# Fitting a nanobody to the oily and charged face of a DUF2188 protein

A surface that mixes oily side chains with charged ones poses an awkward chemical problem. A binder has to cover the oily parts closely, yet every polar group it hides from water needs a new partner. Our target, a bacterial DUF2188 domain-containing protein, presents such a surface to a nanobody. All structures and changes in binding here are computed, and none has been checked by experiment.

The target sequence: MEIVEIHSRDFWFKIVEFLQQNWALINVDESHKATIYFISDTSKVFDKITYSSKDEARNALRRNGFRRFAEDKEAQKFIDPPRPPYKIGNHPNGPRSSSGKFWLS

The starting nanobody: QVQLQESGGGLVQAGGSLRLSCAASRSDGFFFGANWYRQPPGMQRELVATIKFSGSTYYADSVKGRFTISRDRARNTVYLQMNSLKPEDTGVYYCNAAFLRRGSYTFDEYWGQGTQVTVSS

Residues are numbered sequentially along each chain, with no antibody numbering scheme. The target's Ile15, Leu19, Phe78 and Ile79 supply the oily surface, with Lys14, Gln21, Glu74, Lys77, Asp80 and Arg83 around it. The nanobody meets them with its three binding loops, CDR1, CDR2 and CDR3. Mutations are always in the nanobody, and each mutant is built on and compared with the best design so far, called the template.

## 1. Is the binder improved by arginine in place of Ser56?

Ser56, in CDR2, only grazes the target's Asp80. The mutant is predicted to bind better and becomes the template.

Arg56 forms a salt bridge with Asp80 and a hydrogen bond to the backbone of the target's Pro81. It also lies against the target's Arg83, but the new polar bonds apparently outweigh that meeting of like charges.

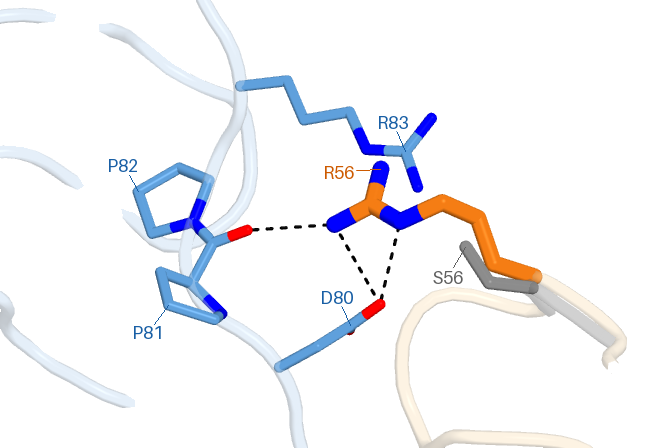
Arginine in place of Ser56 near Asp80, Pro81 and Arg83, with the old side chain gray, the new one orange and target residues blue. Dashes in these pictures mark polar contacts in a single prediction; the discussion ignores those that don't recur across predictions.

## 2. Do arginine in place of Lys52, threonine in place of Phe53, tyrosine in place of Arg56 and valine in place of Ala97 help or hurt?

Lys52 hydrogen-bonds to the target's Gln76 backbone and lies along Phe78, Ile79 and Asp80. Phe53 rests on the target's Leu19 and Gln21 and shares a backbone hydrogen bond with Phe78. Arg56 holds its salt bridge, while Ala97, in CDR3, skims Phe78.

They hurt predicted binding badly. The mutant has no reliable modelled position on the target. Giving up the salt bridge may contribute, but the four mutations cannot be separated.

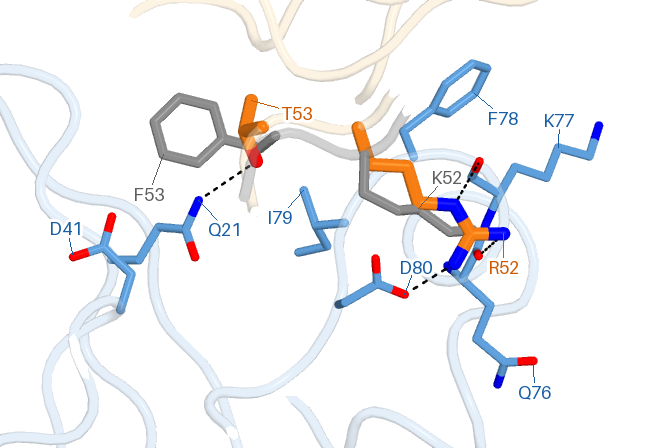
Arginine in place of Lys52 and threonine in place of Phe53, with the target's Gln21 and Gln76 through Asp80.

## 3. Is threonine in place of Ser54 worth it?

Ser54 in CDR2 hydrogen-bonds to the target's Asp80. The swap is probably not worthwhile, as binding is predicted to fall.

Thr54 keeps no steady contact, and a new salt bridge from the binder's Lys52 to Asp80 does not make up for it. Threonine still has a hydroxyl, but its extra methyl may stop that group from pointing at the acid.

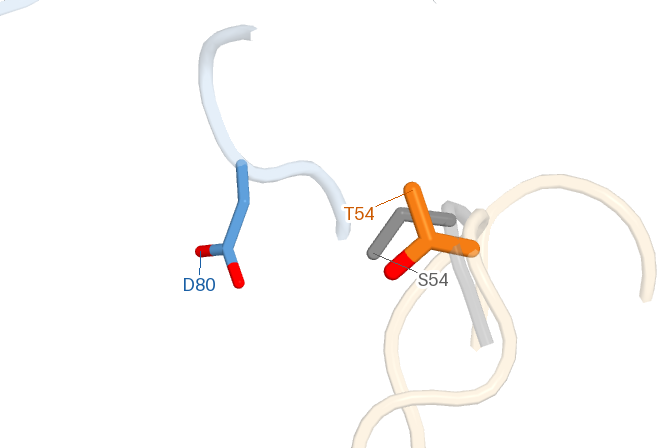
Threonine in place of Ser54, beside the target's Asp80.

## 4. Do tyrosine in place of Phe53 and phenylalanine in place of Ala97 improve on the template?

Phe53 covers the target's Leu19 and Gln21, and Ala97 hardly reaches Phe78. The prediction is a large step backward.

Tyr53 keeps the backbone bond to Phe78 and adds a hydrogen bond to the Leu19 backbone, while Phe97 still only skims the target. These contacts do not explain the loss. A large ring at position 97 might crowd the nanobody's own loops.

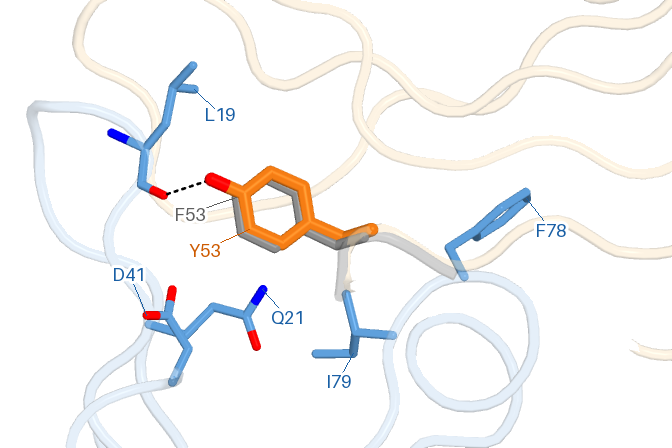
Tyrosine in place of Phe53, with the target's Leu19, Gln21, Phe78 and Ile79.

## 5. What would happen with threonine in place of Asn35?

Asn35, at the end of CDR1, brushes the target's Lys77 and Phe78. Binding is predicted to weaken sharply.

Thr35 has no lasting contact, and the effects spread: the binder's Tyr58 loses its hydrogen bonds to the target's Asp80 and Arg83, and its Asn96 leaves Phe78. Asn35 seems to help position other interface residues, a job its own light contacts would not suggest.

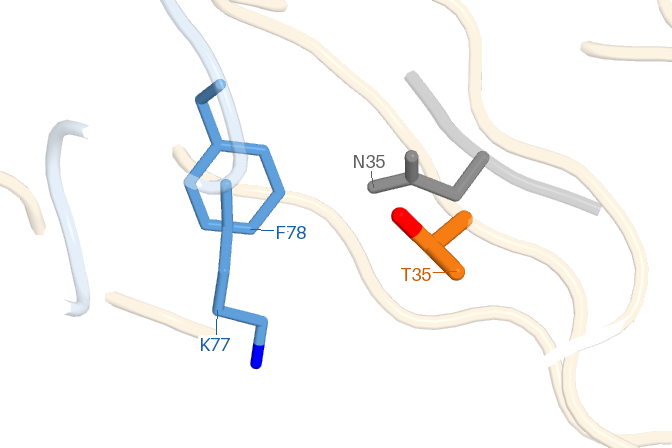
Threonine in place of Asn35, near the target's Lys77 and Phe78.

## 6. Is binding lower or higher with serine in place of Phe53 and valine in place of Leu100?

Both Phe53 and CDR3's Leu100 lean on the target's Leu19. Predicted binding is essentially the same, so the template stays.

Ser53 hydrogen-bonds to the target's Gln21 and preserves the backbone bond to Phe78, while Val100 still reaches Leu19. A polar bond may be compensating for the lost ring.

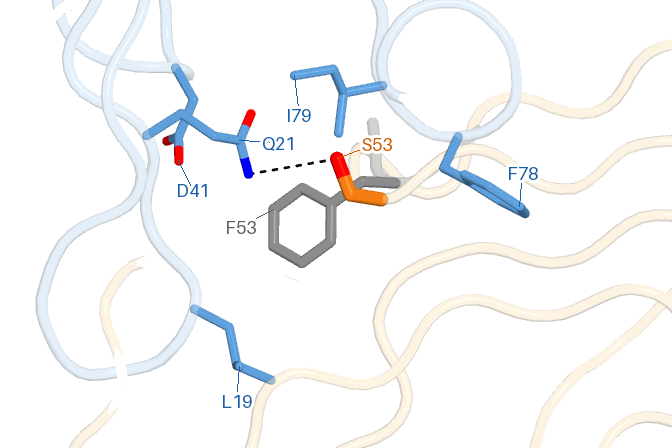
Serine in place of Phe53, with the target's Leu19, Gln21, Phe78 and Ile79.

## 7. Is the binder improved by leucine in place of Gly33, methionine in place of Lys52, arginine in place of Ala97 and asparagine in place of Phe107?

Gly33 and Ala97 sit lightly against the target's Phe78, and Lys52 bonds to its Gln76 backbone. Phe107, in CDR3, spans the target's Ile15, Glu74, Ala75 and Phe78.

It appears not; predicted binding is far worse, and no trustworthy complex emerges. Adding bulk beside Phe78, removing lysine's amine and losing a well-packed ring are all plausible causes.

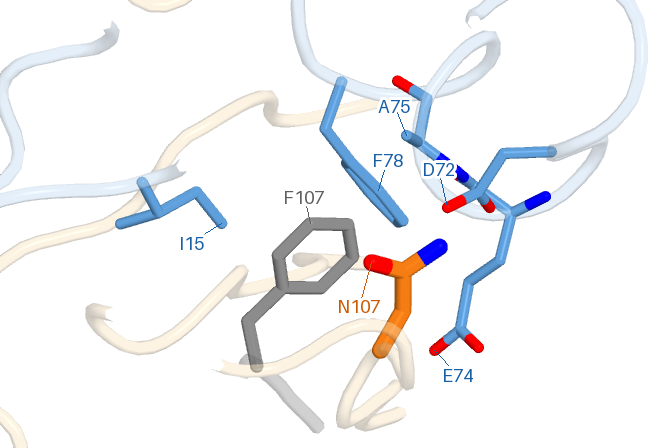
Asparagine in place of Phe107, overlaid on the template's pose near the target's Ile15, Glu74, Ala75 and Phe78.

## 8. Do proline in place of Phe32, isoleucine in place of Phe53, tryptophan in place of Tyr58 and alanine in place of Leu100 help or hurt?

Phe32, in CDR1, touches the target's Ile15 and Ile79, while Phe53 and Leu100 meet Leu19. Tyr58, in CDR2, hydrogen-bonds to Asp80 and Arg83.

Together they hurt predicted binding. Pro32 and Ala100 touch Leu19, Ile53 moves to Ile79, and Trp58 makes no steady contact. Losing the tyrosine hydroxyl is a reasonable suspect, though it is not tested alone.

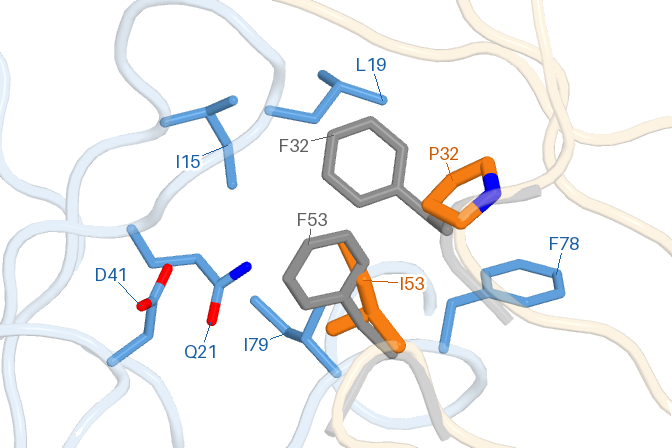
Isoleucine in place of Phe53 and proline in place of Phe32, with the target's Ile15, Leu19, Gln21 and Ile79.

## 9. Are tyrosine in place of Phe32 and isoleucine in place of Phe53 worth it?

The two rings cover the target's Ile15, Ile79, Leu19 and Gln21 between them. The pair is probably not worthwhile, with weaker binding predicted.

Tyr32 keeps the old packing and adds hydrogen bonds to Gln21 and the Leu19 backbone, so its contacts offer no explanation. Ile53 again leaves Leu19 and Gln21 for Ile79. It features in both this mutant and the previous one, which casts suspicion without settling the cause.

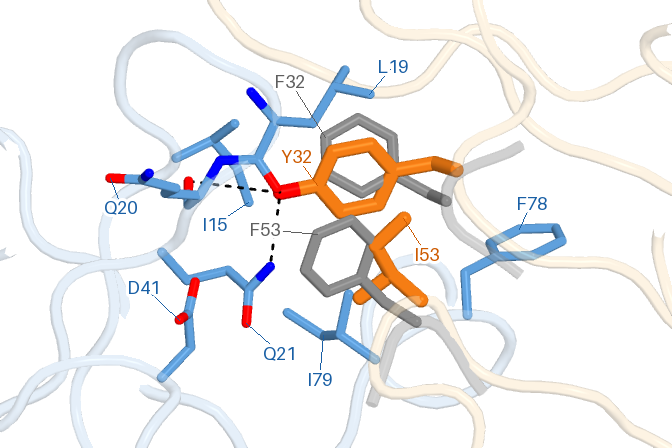
Tyrosine in place of Phe32 and isoleucine in place of Phe53, with the target's Ile15, Leu19, Gln21 and Ile79.

## 10. Do leucine in place of Phe32, serine in place of Phe53, glycine in place of Ala98 and glutamate in place of Tyr105 improve on the template?

Phe32 and Phe53 cover the same patch as before. In CDR3, Ala98 touches the target's Phe78 and Tyr105 touches its Val16.

Yes, an improvement is predicted, and this mutant becomes the template. Leu32 settles against Phe78 and Ile79, Ser53 bonds to Gln21, and Gly98 draws back from Phe78. Glu105 forms a salt bridge with the target's Lys14. That charge pair is an appealing explanation, but the gain belongs to all four mutations together.

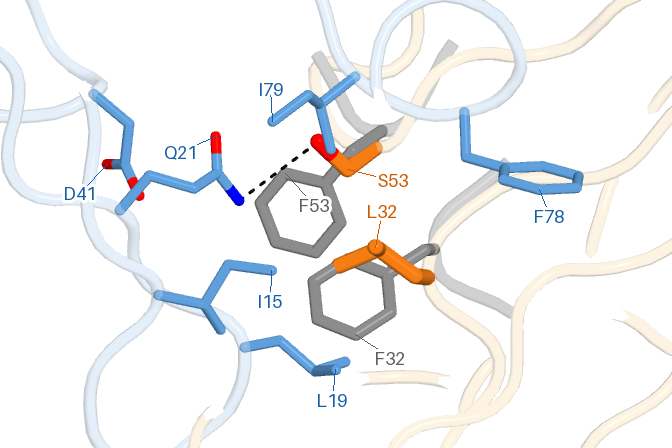
Leucine in place of Phe32 and serine in place of Phe53, with the target's Leu19, Gln21, Phe78 and Ile79.

## 11. What would happen with valine in place of Leu100 and alanine in place of Arg101?

Leu100 touches the target's Ile15 and Leu19, whereas its CDR3 neighbor Arg101 has no steady partner. Binding is predicted to improve, and both mutations join the template.

Val100 keeps only Leu19, and Ala101 stays clear of the target, so no new contact accounts for the gain. Trimming two flexible side chains may help the loop settle.

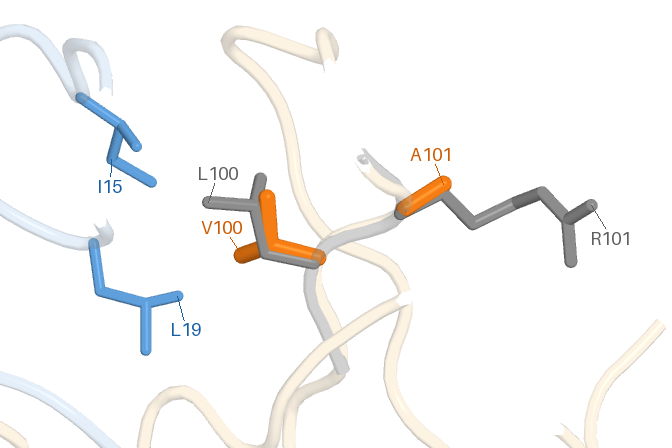
Valine in place of Leu100 and alanine in place of Arg101, near the target's Ile15 and Leu19.

## 12. Is binding lower or higher with aspartate in place of Glu109?

Glu109, in CDR3, forms a salt bridge with the target's Lys77, touches Phe78 and sits near the like-charged Glu74. Predicted binding is about the same, and the template keeps glutamate.

Asp109 reproduces all of these interactions, suggesting that either acid is long enough.

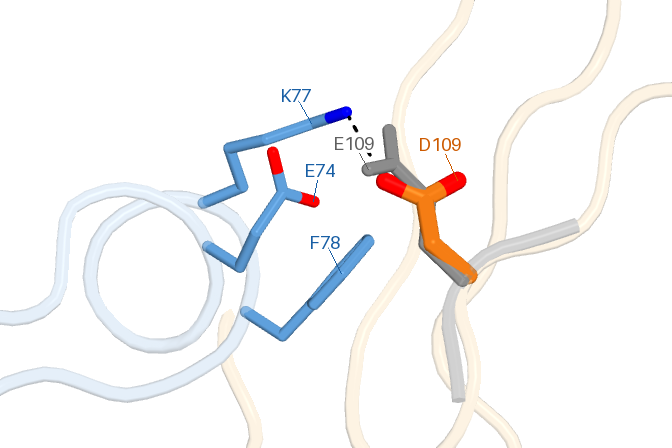
Aspartate in place of Glu109, with the target's Glu74, Lys77 and Phe78.

## 13. Is the binder improved by threonine in place of Ser53 and asparagine in place of Ala97?

Ser53 bonds to the target's Gln21 and Phe78 backbone and touches Ile79, while Ala97 skims Phe78. It appears not; predicted binding worsens.

Thr53 gains a second bond to the Phe78 backbone but loses Gln21 and Ile79. Asn97 remains barely in contact. Either the exchange of partners or the added bulk at position 97 could be responsible.

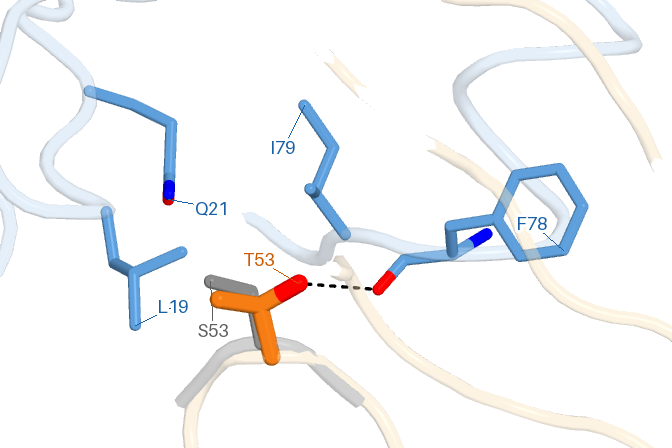
Threonine in place of Ser53, with the target's Gln21, Phe78 and Ile79.

## 14. Do valine in place of Phe30 and serine in place of Asn96 help or hurt?

Phe30, in CDR1, rests on the target's Leu19. Asn96, at the base of CDR3, hydrogen-bonds to Lys77 and presses against Phe78. The pair is predicted to hurt.

Val30 still touches Leu19, but Ser96 loses the hydrogen bond and only grazes Phe78. The binder's Glu105 also parts from the target's Lys14. Serine may be too short here, although valine could share the blame.

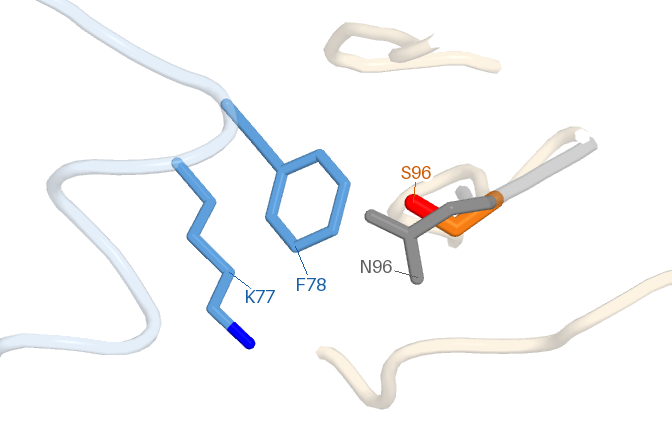
Serine in place of Asn96, beside the target's Lys77 and Phe78.

## 15. Is tyrosine in place of Phe30 worth it?

Phe30's one target partner is Leu19. No change in binding is expected from the swap, so phenylalanine stays.

Tyr30 adds contact with the target's Phe18 and a hydrogen bond to the Leu19 backbone. That bond may merely repay the cost of taking the partners out of water.

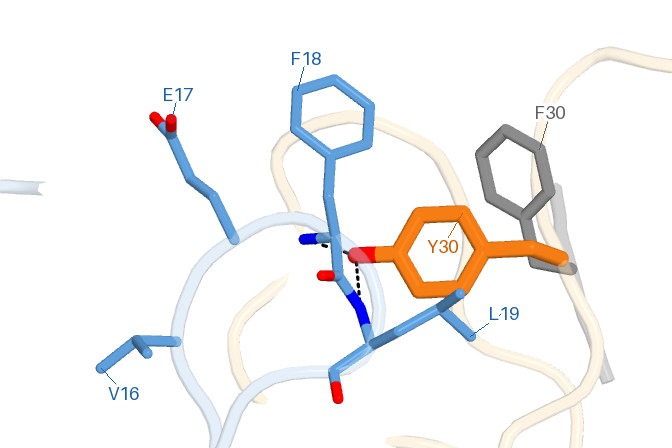
Tyrosine in place of Phe30, near the target's Phe18 and Leu19.

## 16. Does valine in place of Leu32 improve on the template?

Leu32 fits against the target's Phe78 and Ile79. The prediction is a step backward.

Val32 scarcely reaches either one. With one carbon fewer, it probably leaves this oily patch poorly covered.

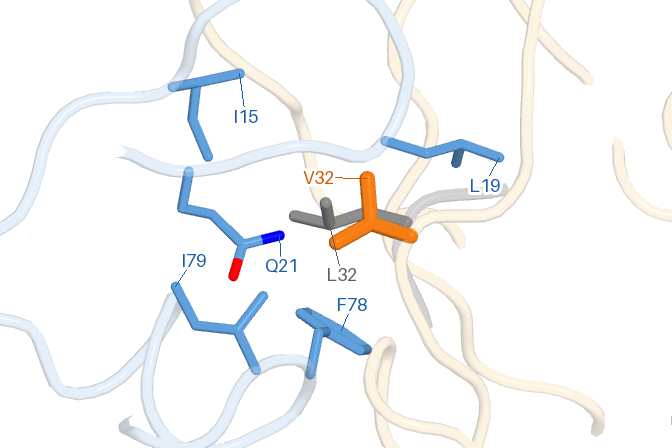
Valine in place of Leu32, with the target's Phe78 and Ile79.

## 17. What would happen with isoleucine in place of Ala34?

Ala34, in CDR1, makes only glancing contact with the target's Phe78. Binding would probably weaken greatly, according to the model.

The nanobody shifts on the target, and Ile34 ends up against Phe18. The binder's Phe30 slides off Leu19, and its Lys52 loses both Phe78 and the Gln76 backbone bond. The original arrangement seems to have no room for isoleucine.

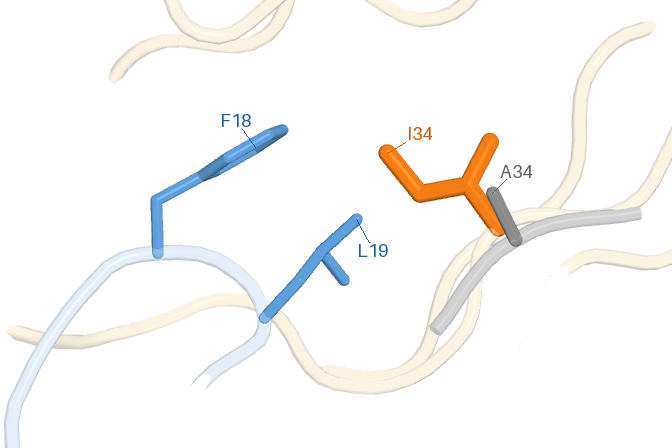
Isoleucine in place of Ala34 near the target's Phe18 and Leu19, with the template overlaid on the mutant's pose.

## What this target wants from a binder

The best design is mutant 11, which has a confidently modelled interface and is predicted to bind far better than the starting nanobody. It carries Leu32, Ser53, Arg56, Gly98, Val100, Ala101 and Glu105.

Its sequence: QVQLQESGGGLVQAGGSLRLSCAASRSDGFFLGANWYRQPPGMQRELVATIKSSGRTYYADSVKGRFTISRDRARNTVYLQMNSLKPEDTGVYYCNAGFVARGSETFDEYWGQGTQVTVSS

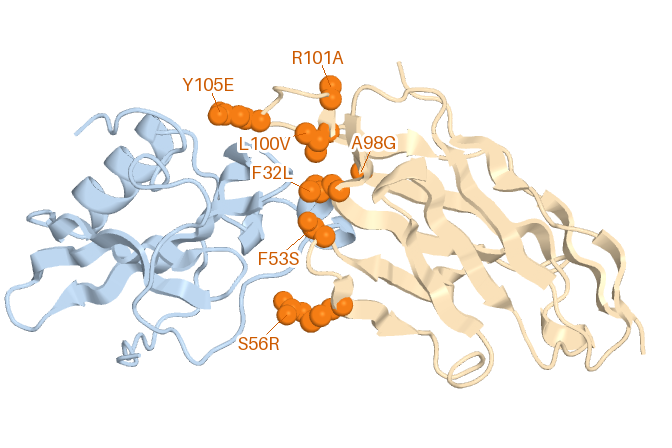
The final complex, with the target pale blue, the nanobody pale orange and side chains that differ from the start as orange spheres.

The predictions favor fitted hydrophobic cover at the center. The binder's Leu32 and Phe107 meet the target's Phe78, with leucine preferred to the shorter valine at position 32. The binder's Phe30 and Val100 cover Leu19, and tyrosine serves equally well at position 30.

Around that center, they favor matched polar partners. The binder's Ser54, Arg56 and Tyr58 converge on the target's Asp80, and arginine at 56 is the one gain shown by a single mutation. Lys52 and Ser53 bond to the target's backbone, with Ser53 also reaching Gln21. Asn35, Asn96 and an acid at 109 engage the target's Lys77, while Glu105 pairs with Lys14.

They argue against threonine at binder positions 35 and 54, and against bulk at 34. Every mutant that enlarges Ala97 also fares worse, though always alongside other mutations. Near the target's Phe78, a residue that makes little contact should not be taken as a sign of room to grow.